Changing a nanobody against a DUF739 family protein

The surface this nanobody covers is a patch of helices and loops on a DUF739 family protein from Bacillota. It mixes hydrophobic side chains with acidic and basic ones.

Target sequence: MTFNYNKLRRKIIEKFSTQLAFSRAMRVSERTLSLKLNGKIYFTQDEIALATELLGIPQEEIQVYFFTSKVQDD

Starting nanobody: QVQLVESGGGSVQAGGSLRLSCVASGDTDRIVRVGWFRQAPGKEREGVAALLIRIGKTYYADSVKGRFTVSLDNAKNTVYLQMNSLKPEDTALYYCAARVIERESSVSPSLRKYWGQGTQVTVSA

Predicted complex (target, then binder):
């Protein structure tokens, strides 16, 4: 399953200005963060928890930021 | 490794105020969240308030909104819980807890929770 992270990307820029700054706060490389945001590798449960704490995402909104599926026409 | 020490508990009449302190030491740059919790005898521990360290956002349980305020003094590595308009139902052992980035892998952060020892708050009718 492929996830759409556009809302997460906008939140990262809003709170951290750059993906680089957010990657440092997440303690991951910028390359690793880019792969996750492009759907090439998954976020772990701990990474989702950390991201929500850094970005101020309410628990009830986690689904919208991390689990929005791409729409399939078939 | 993070250590947390609470202080400021005591006895007070209903309507009174207390200020609790939670002093952090050790790897404090890795703390991402500090929370206050309380446990009354015979009840489950419940979250009372929290502070997201990086962005300064605060959260409160409905039962304490408008009466309790959490704040941070970075210079002292101390998180405070100001408790006003205290009620007998606020009687509990109060704990601070910190959520901390702990690296067991160079490419995948993990989180761990550390707890203080607790400080007793008693509110008489």
């Amino acid at each position: 399953m492929t996830f759409n992270y556009n809302k997460l990307r906008r939140k990262i820029i809003e709170k951290f200005s750059t993906q680089l700054a957010f990657s440092r706060a997440m303690r991951v490389s910028e390359r690793t963060l880019s792969l996750k945001l492009n759907g090439k590798i998954y976020f772990t449960q701990d990474e989702i928890a950390l991201a929500t704490e850094l970005l101020g995402i309410p628990q009830e909104e986690i689904q919208v930021y991390f689990f929005t599926s791409k729409v399939q026409d078939d | 490794q993070v250590q947390l020490v609470e202080s400021g508990g005591g006895s007070v009449q209903a309507g009174g105020s207390l200020r609790l302190s939670c002093v952090a030491s050790g790897d404090t740059d890795r703390i991402v969240r500090v929370g206050w919790f309380r446990q009354a005898p015979g009840k489950e521990r419940e979250g009372v308030a929290a502070l997201l360290i990086r962005i300064g956002k605060t959260y409160y349980a409905d039962s304490v909104k408008g009466r309790f305020t959490v704040s941070l003094d970075n210079a002292k590595n101390t998180v405070y819980l100001q408790m006003n308009s205290l009620k007998p139902e606020d009687t509990a052992l109060y704990y601070c807890a910190a959520r901390v980035i702990e690296r067991e892998s160079s490419v995948s952060p993990s989180l761990r929770k550390y707890w203080g020892q607790g400080t007793q708050v008693t509110v008489s009718a």

All structures and outcomes here come from computation, so stronger and weaker describe predictions rather than measurements. Each design is compared with the baseline, the best design so far. Numbering runs sequentially along each chain, and residues belong to the nanobody unless marked as the target's.

Problem: What does V107N+S108Y do in CDR3?

Solution: The modelled interaction gets weaker. In the baseline, Val107 grazes target Val28 and Glu47, and Ser108 grazes target Thr44 and Glu47. Tyrosine may be too bulky here, but the design cannot be placed reliably, so the cause stays open.

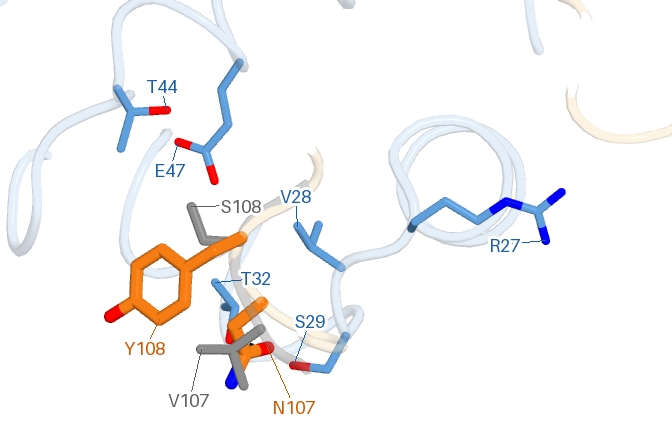
V107N+S108Y near target Val28, Thr44 and Glu47, with old side chains gray, new ones orange and target residues blue. The close-ups each come from a single predicted structure, whose polar contacts are dashed; a bond that most other predictions lack is treated as absent in the text.

Problem: How does V32I+R99M, spanning CDR1 and CDR3, fare?

Solution: It is predicted to weaken binding. Val32 rests against target Leu50, while Arg99 forms a salt bridge with target Glu53. Neutral methionine cannot keep that bridge, though without a trustworthy pose the larger isoleucine could equally be responsible.

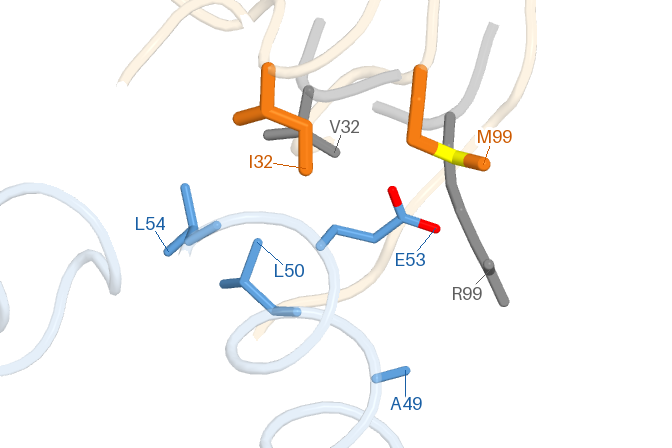
V32I+R99M beside target Leu50 and Glu53.

Problem: What follows from R103T+P109I in CDR3?

Solution: This design is predicted to bind more tightly and becomes the baseline. Arg103 sits near target Arg27, a like charge, whereas Thr103 makes no lasting contact. Pro109 lies against target Val28, Glu47 and Leu50; Ile109 meets target Arg27 and Glu47 and adds a backbone hydrogen bond to the latter.

Elsewhere, Asp29 and Val107 gain backbone hydrogen bonds to target Arg27 and Lys36 respectively, and Val107 settles against target Ile41, while Arg33 and Leu111 lose some packing. Both reduced repulsion and the backbone NH that proline lacks may help.

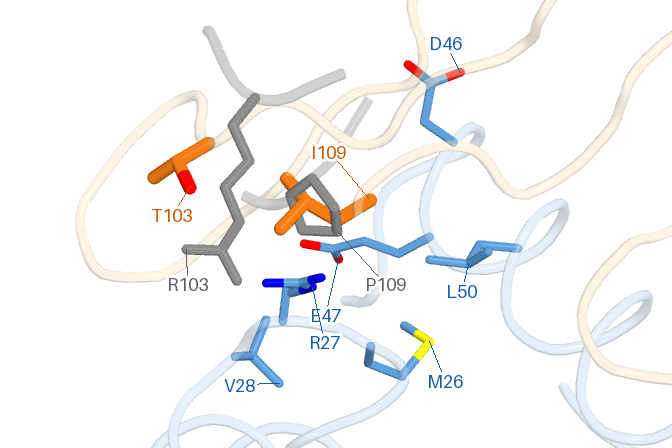
R103T+P109I with target Arg27, Val28, Glu47 and Leu50.

Problem: What about R33E+S110T, in CDR1 and CDR3?

Solution: Predicted binding is much weaker. Arg33 forms a salt bridge with target Glu53, and Ser110 only brushes target Asp46. No dependable pose emerges, but a likely problem is that Glu33 turns attraction into repulsion.

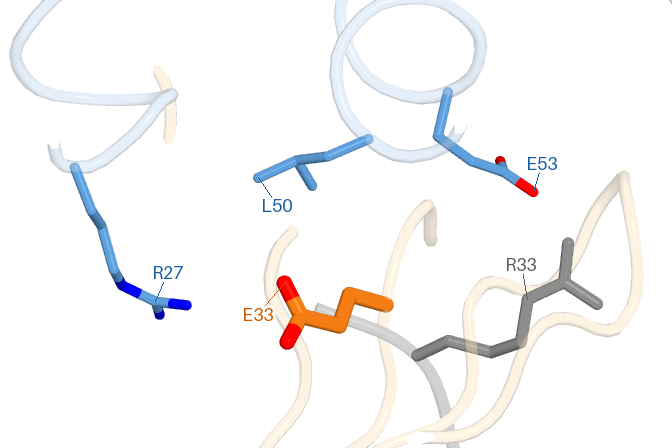
R33E near target Arg27, Leu50 and Glu53.

Problem: How does CDR3 respond to I101N+I109P?

Solution: The modelled interaction gets far weaker. Ile101 normally lies against target Arg27 and Leu50, and polar asparagine probably suits the leucine poorly. Proline also cannot donate a backbone hydrogen bond to target Glu47. With the pose uncertain, neither change can be singled out.

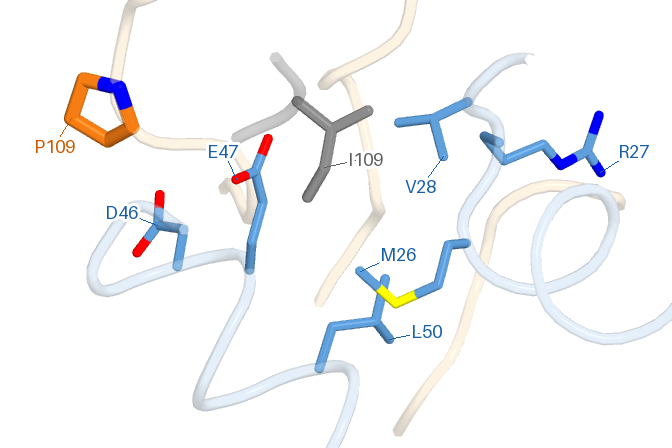
I109P laid onto the baseline's pose, near target Arg27 and Glu47.

Problem: What does I109T do alone?

Solution: The design is expected to be a much weaker binder, and its placement is unresolved. Threonine keeps isoleucine's branching and backbone NH but is smaller and polar. This suggests that the hydrophobic side chain of Ile109, lying against target Arg27 and Glu47, matters in its own right.

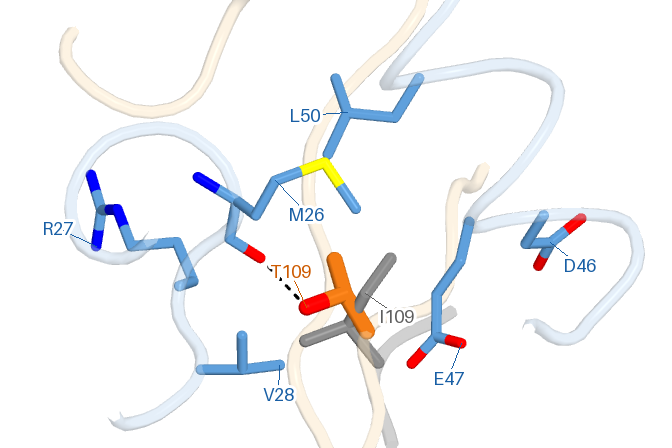
I109T beside target Arg27, Val28 and Glu47.

Problem: Where does V32Y+V107N, in CDR1 and CDR3, lead?

Solution: It is predicted to strengthen binding, and both changes carry forward. Tyr32 keeps valine's contact with target Leu50. Asn107 retains the contacts with target Lys36 and Ile41 and adds a hydrogen bond to target Thr32. Arg33 and Ile55 also gain packing against target Glu53 and Leu54 respectively. The benefit could come from the broad aromatic ring, the new hydrogen bond or both.

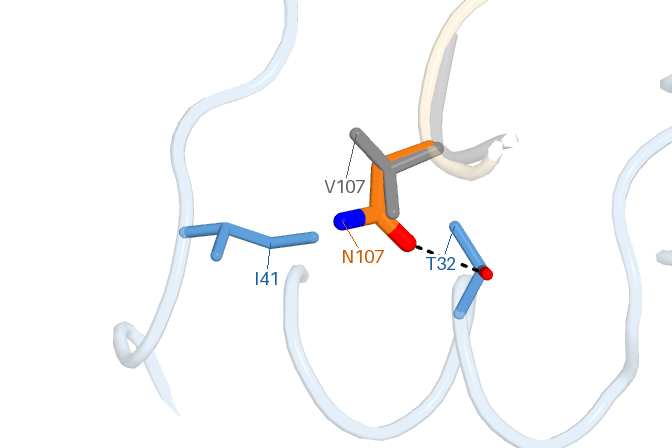
V107N with target Thr32 and Ile41.

Problem: What happens with I109K+S110Y in CDR3?

Solution: The design is predicted to bind far more weakly. Lys109 keeps isoleucine's contacts, reaches target Val28 and adds hydrogen bonds to target Thr44 and the backbone of target Arg27. Tyr110 presses against target Asp46, which serine only skims. These richer contacts do not explain the result, although a positive lysine beside target Arg27 may be costly.

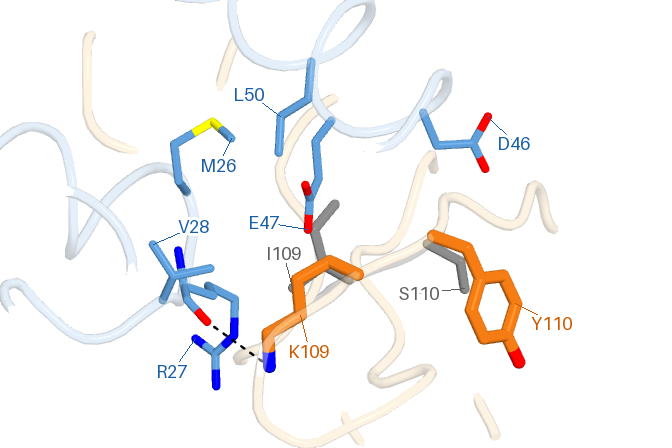
I109K+S110Y near target Arg27, Asp46 and Glu47.

Problem: What is the effect of R30S+R99L, in CDR1 and CDR3?

Solution: The modelled interaction weakens sharply. Ser30 removes a like charge near target Arg27 but also gives up most of Arg30's packing there. Leu99 loses the salt bridge to target Glu53 and finds no stable replacement. These losses apparently outweigh any relief from repulsion.

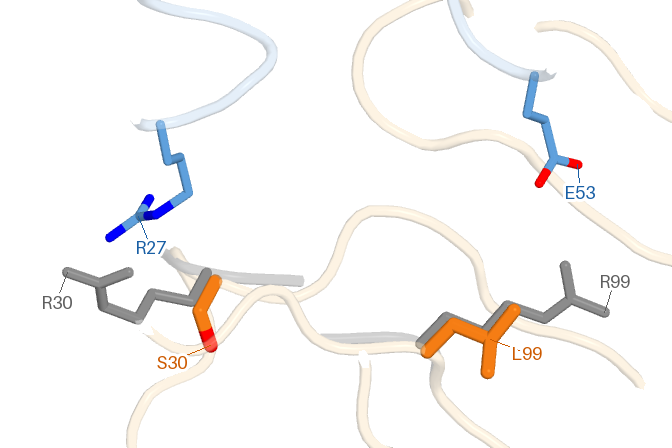
R30S+R99L with target Arg27 and Glu53.

Problem: How does S110Y+L111F in CDR3 turn out?

Solution: It is predicted to weaken binding greatly. Leu111 nestles against target Asp46 and Leu50, with a backbone hydrogen bond to the aspartate, which Ser110 also grazes. Adjacent aromatic rings may crowd this spot, but there is no reliable pose to check.

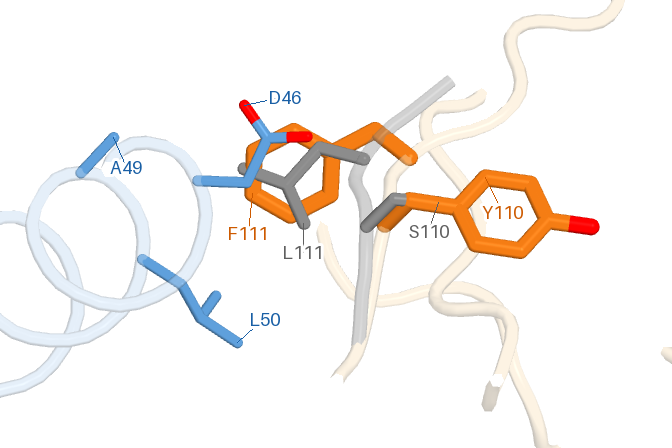
S110Y+L111F beside target Asp46, Ala49 and Leu50.

Problem: What comes of R54V+N107V, in CDR2 and CDR3?

Solution: The modelled interaction gets stronger, making this the baseline. Arg54 only skims target Arg24 and Ala25, whereas Val54 sits against the hydrophobic target Phe16 and Leu54, and Ile55 loses contact with that leucine. Val107 trades the hydrogen bond to target Thr32 for packing, keeping its contacts with target Lys36 and Ile41. The hydrophobic match at position 54 is a plausible reason, though it is not tested alone.

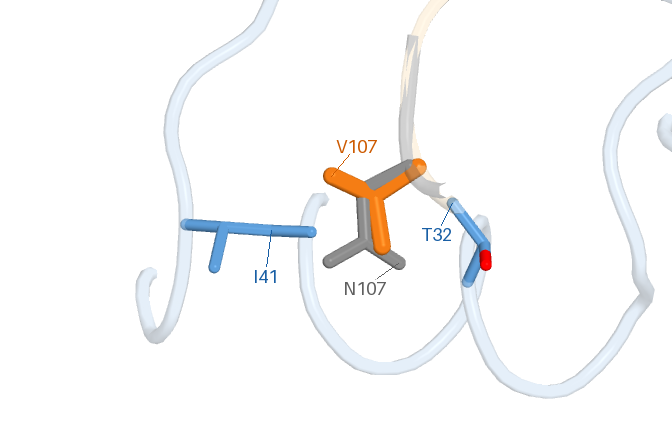
N107V with target Thr32 and Ile41.

Problem: What does L111E do in CDR3?

Solution: A far weaker binder is expected, with no convincing pose. Leu111 covers target Asp46 and Leu50, so glutamate would put a negative charge beside an acid and a hydrophobic side chain. It probably suits neither.

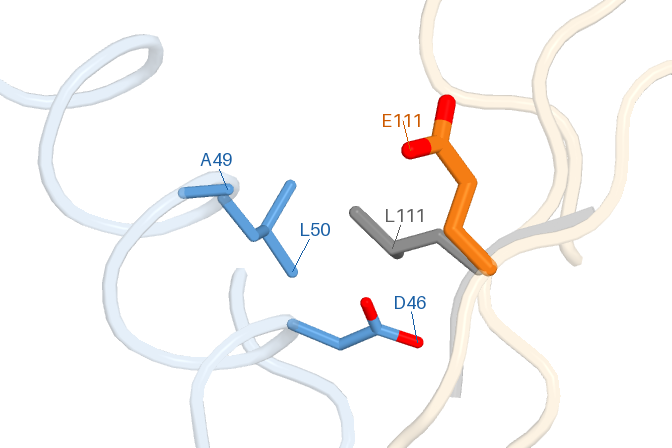
L111E laid onto the baseline's pose, near target Asp46 and Leu50.

Problem: And S108N+L111H, in the same loop?

Solution: Predicted binding again drops steeply, and the pose is uncertain. Ser108 has only glancing contact with target Thr44 and Glu47. Suspicion therefore falls on histidine, a polar ring replacing leucine against target Leu50, although Asn108 may contribute.

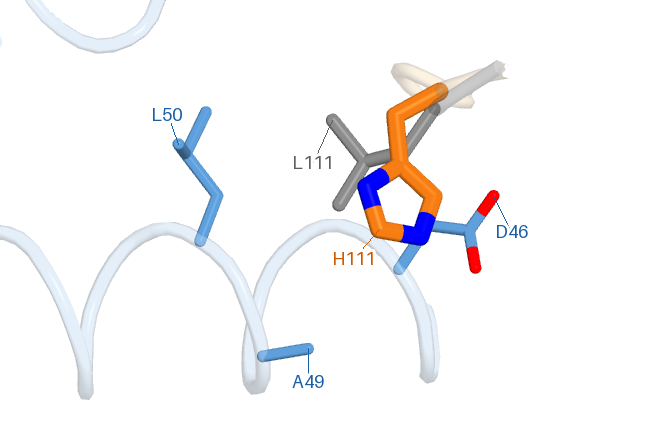
L111H laid onto the baseline's pose, near target Asp46 and Leu50.

Problem: How does L52F in CDR2 fare?

Solution: It is predicted to strengthen binding and is kept. Like leucine, Phe52 rests on target Glu53. Tyr32 now reaches that glutamate too, and Ile55 regains target Leu54. The larger ring seems to tighten packing along this helix.

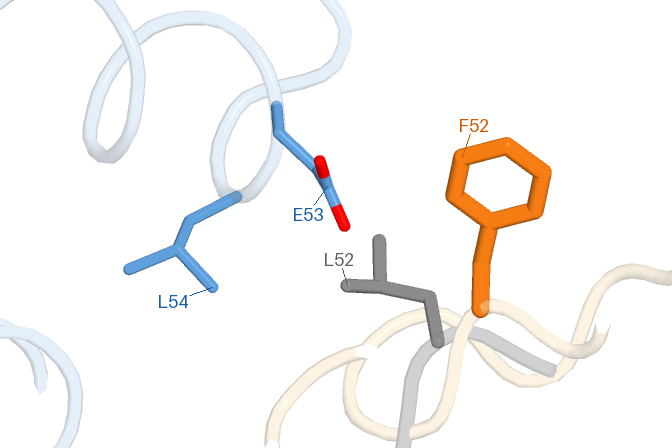
L52F beside target Glu53 and Leu54.

Problem: What results from Y32N+I109N, in CDR1 and CDR3?

Solution: The design is predicted to bind much more weakly. Asn32 exchanges tyrosine's packing against target Leu50 and Glu53 for a hydrogen bond to the glutamate. Asn109 keeps the backbone bond to target Glu47 and bonds to the backbone of target Met26 and Arg27, but loses isoleucine's packing. The new polar contacts, even with a regained salt bridge from Arg99 to target Glu53, appear unable to replace the hydrophobic surface.

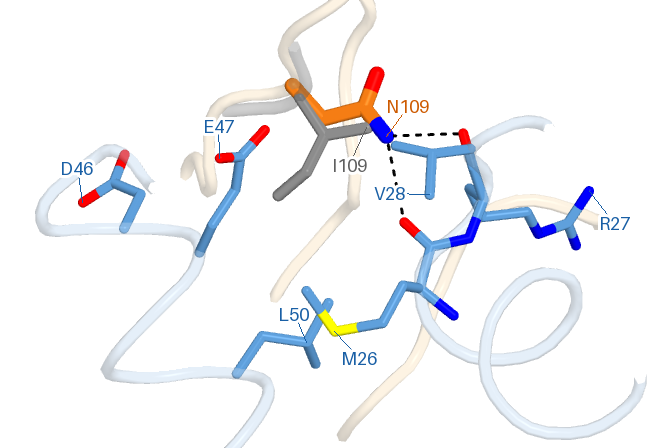
I109N near target Met26, Arg27 and Glu47.

Problem: What does V54L+S108E, in CDR2 and CDR3, bring?

Solution: The modelled interaction gets far weaker. Leucine at position 54 touches target Leu54 as valine does. Glu108 leans on target Thr44 but brings its charge near target Glu47, which serine merely brushes. Val107 loses its contacts with target Thr32 and Lys36, and Asp29 loses a salt bridge to target Arg27. Repulsion may be shifting CDR3, though the leucine could share the blame.

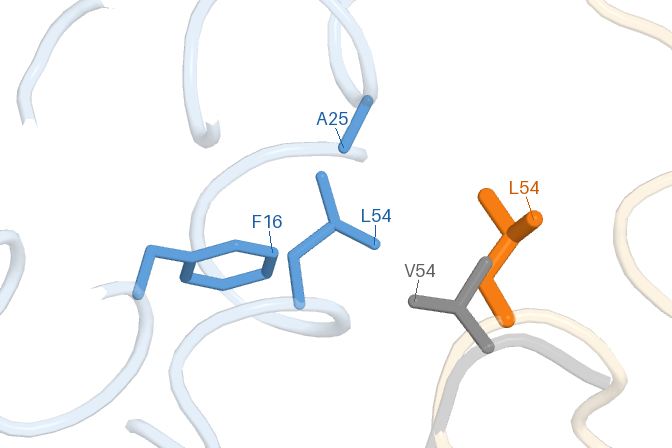
V54L with target Phe16, Ala25 and Leu54.

The best design overall carries V32Y+L52F+R54V+R103T+P109I, with position 107 back at valine. Its interface is modelled confidently, and it is expected to be a far stronger binder than the starting nanobody.

Final sequence: QVQLVESGGGSVQAGGSLRLSCVASGDTDRIYRVGWFRQAPGKEREGVAALFIVIGKTYYADSVKGRFTVSLDNAKNTVYLQMNSLKPEDTALYYCAARVIETESSVSISLRKYWGQGTQVTVSA

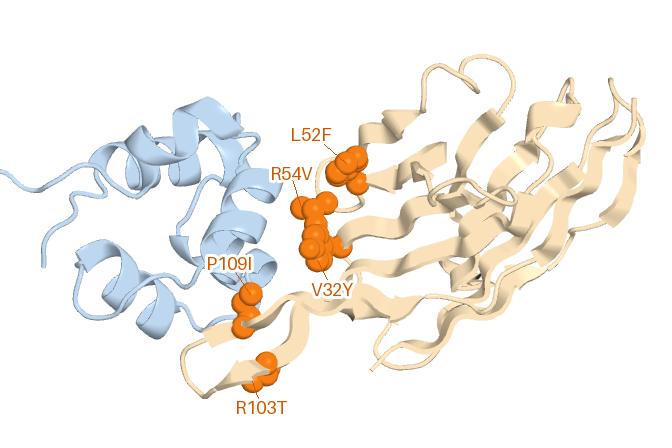
The final complex, with the target pale blue, the nanobody pale orange and side chains that differ from the start as orange spheres.

For this target, the predictions favor aliphatic side chains in CDR3: Ile101 against target Arg27 and Leu50, Ile109 against target Arg27 and Glu47, and Leu111 against target Asp46 and Leu50. Single changes support Ile109 and Leu111 most directly. Backbone hydrogen bonds from positions 107, 109 and 111 reach target Lys36, Glu47 and Asp46 respectively, and position 107 accommodates valine or asparagine.

Along the target helix bearing Leu50, Glu53 and Leu54, they favor aromatic rings at nanobody positions 32 and 52, a compact hydrophobic residue at 54, and Arg33 to pair with target Glu53. Nearby, Asp29 pairs with target Arg27. The designs predicted to bind more weakly suggest what to avoid: acids beside target Asp46, Glu47 or Glu53, polar replacements at 109 or 111, extra bulk at 108 or 110, and loss of Arg99, though several of these are seen only in paired changes. Above all, the predictions favor keeping hydrophobic packing over trading it for extra hydrogen bonds.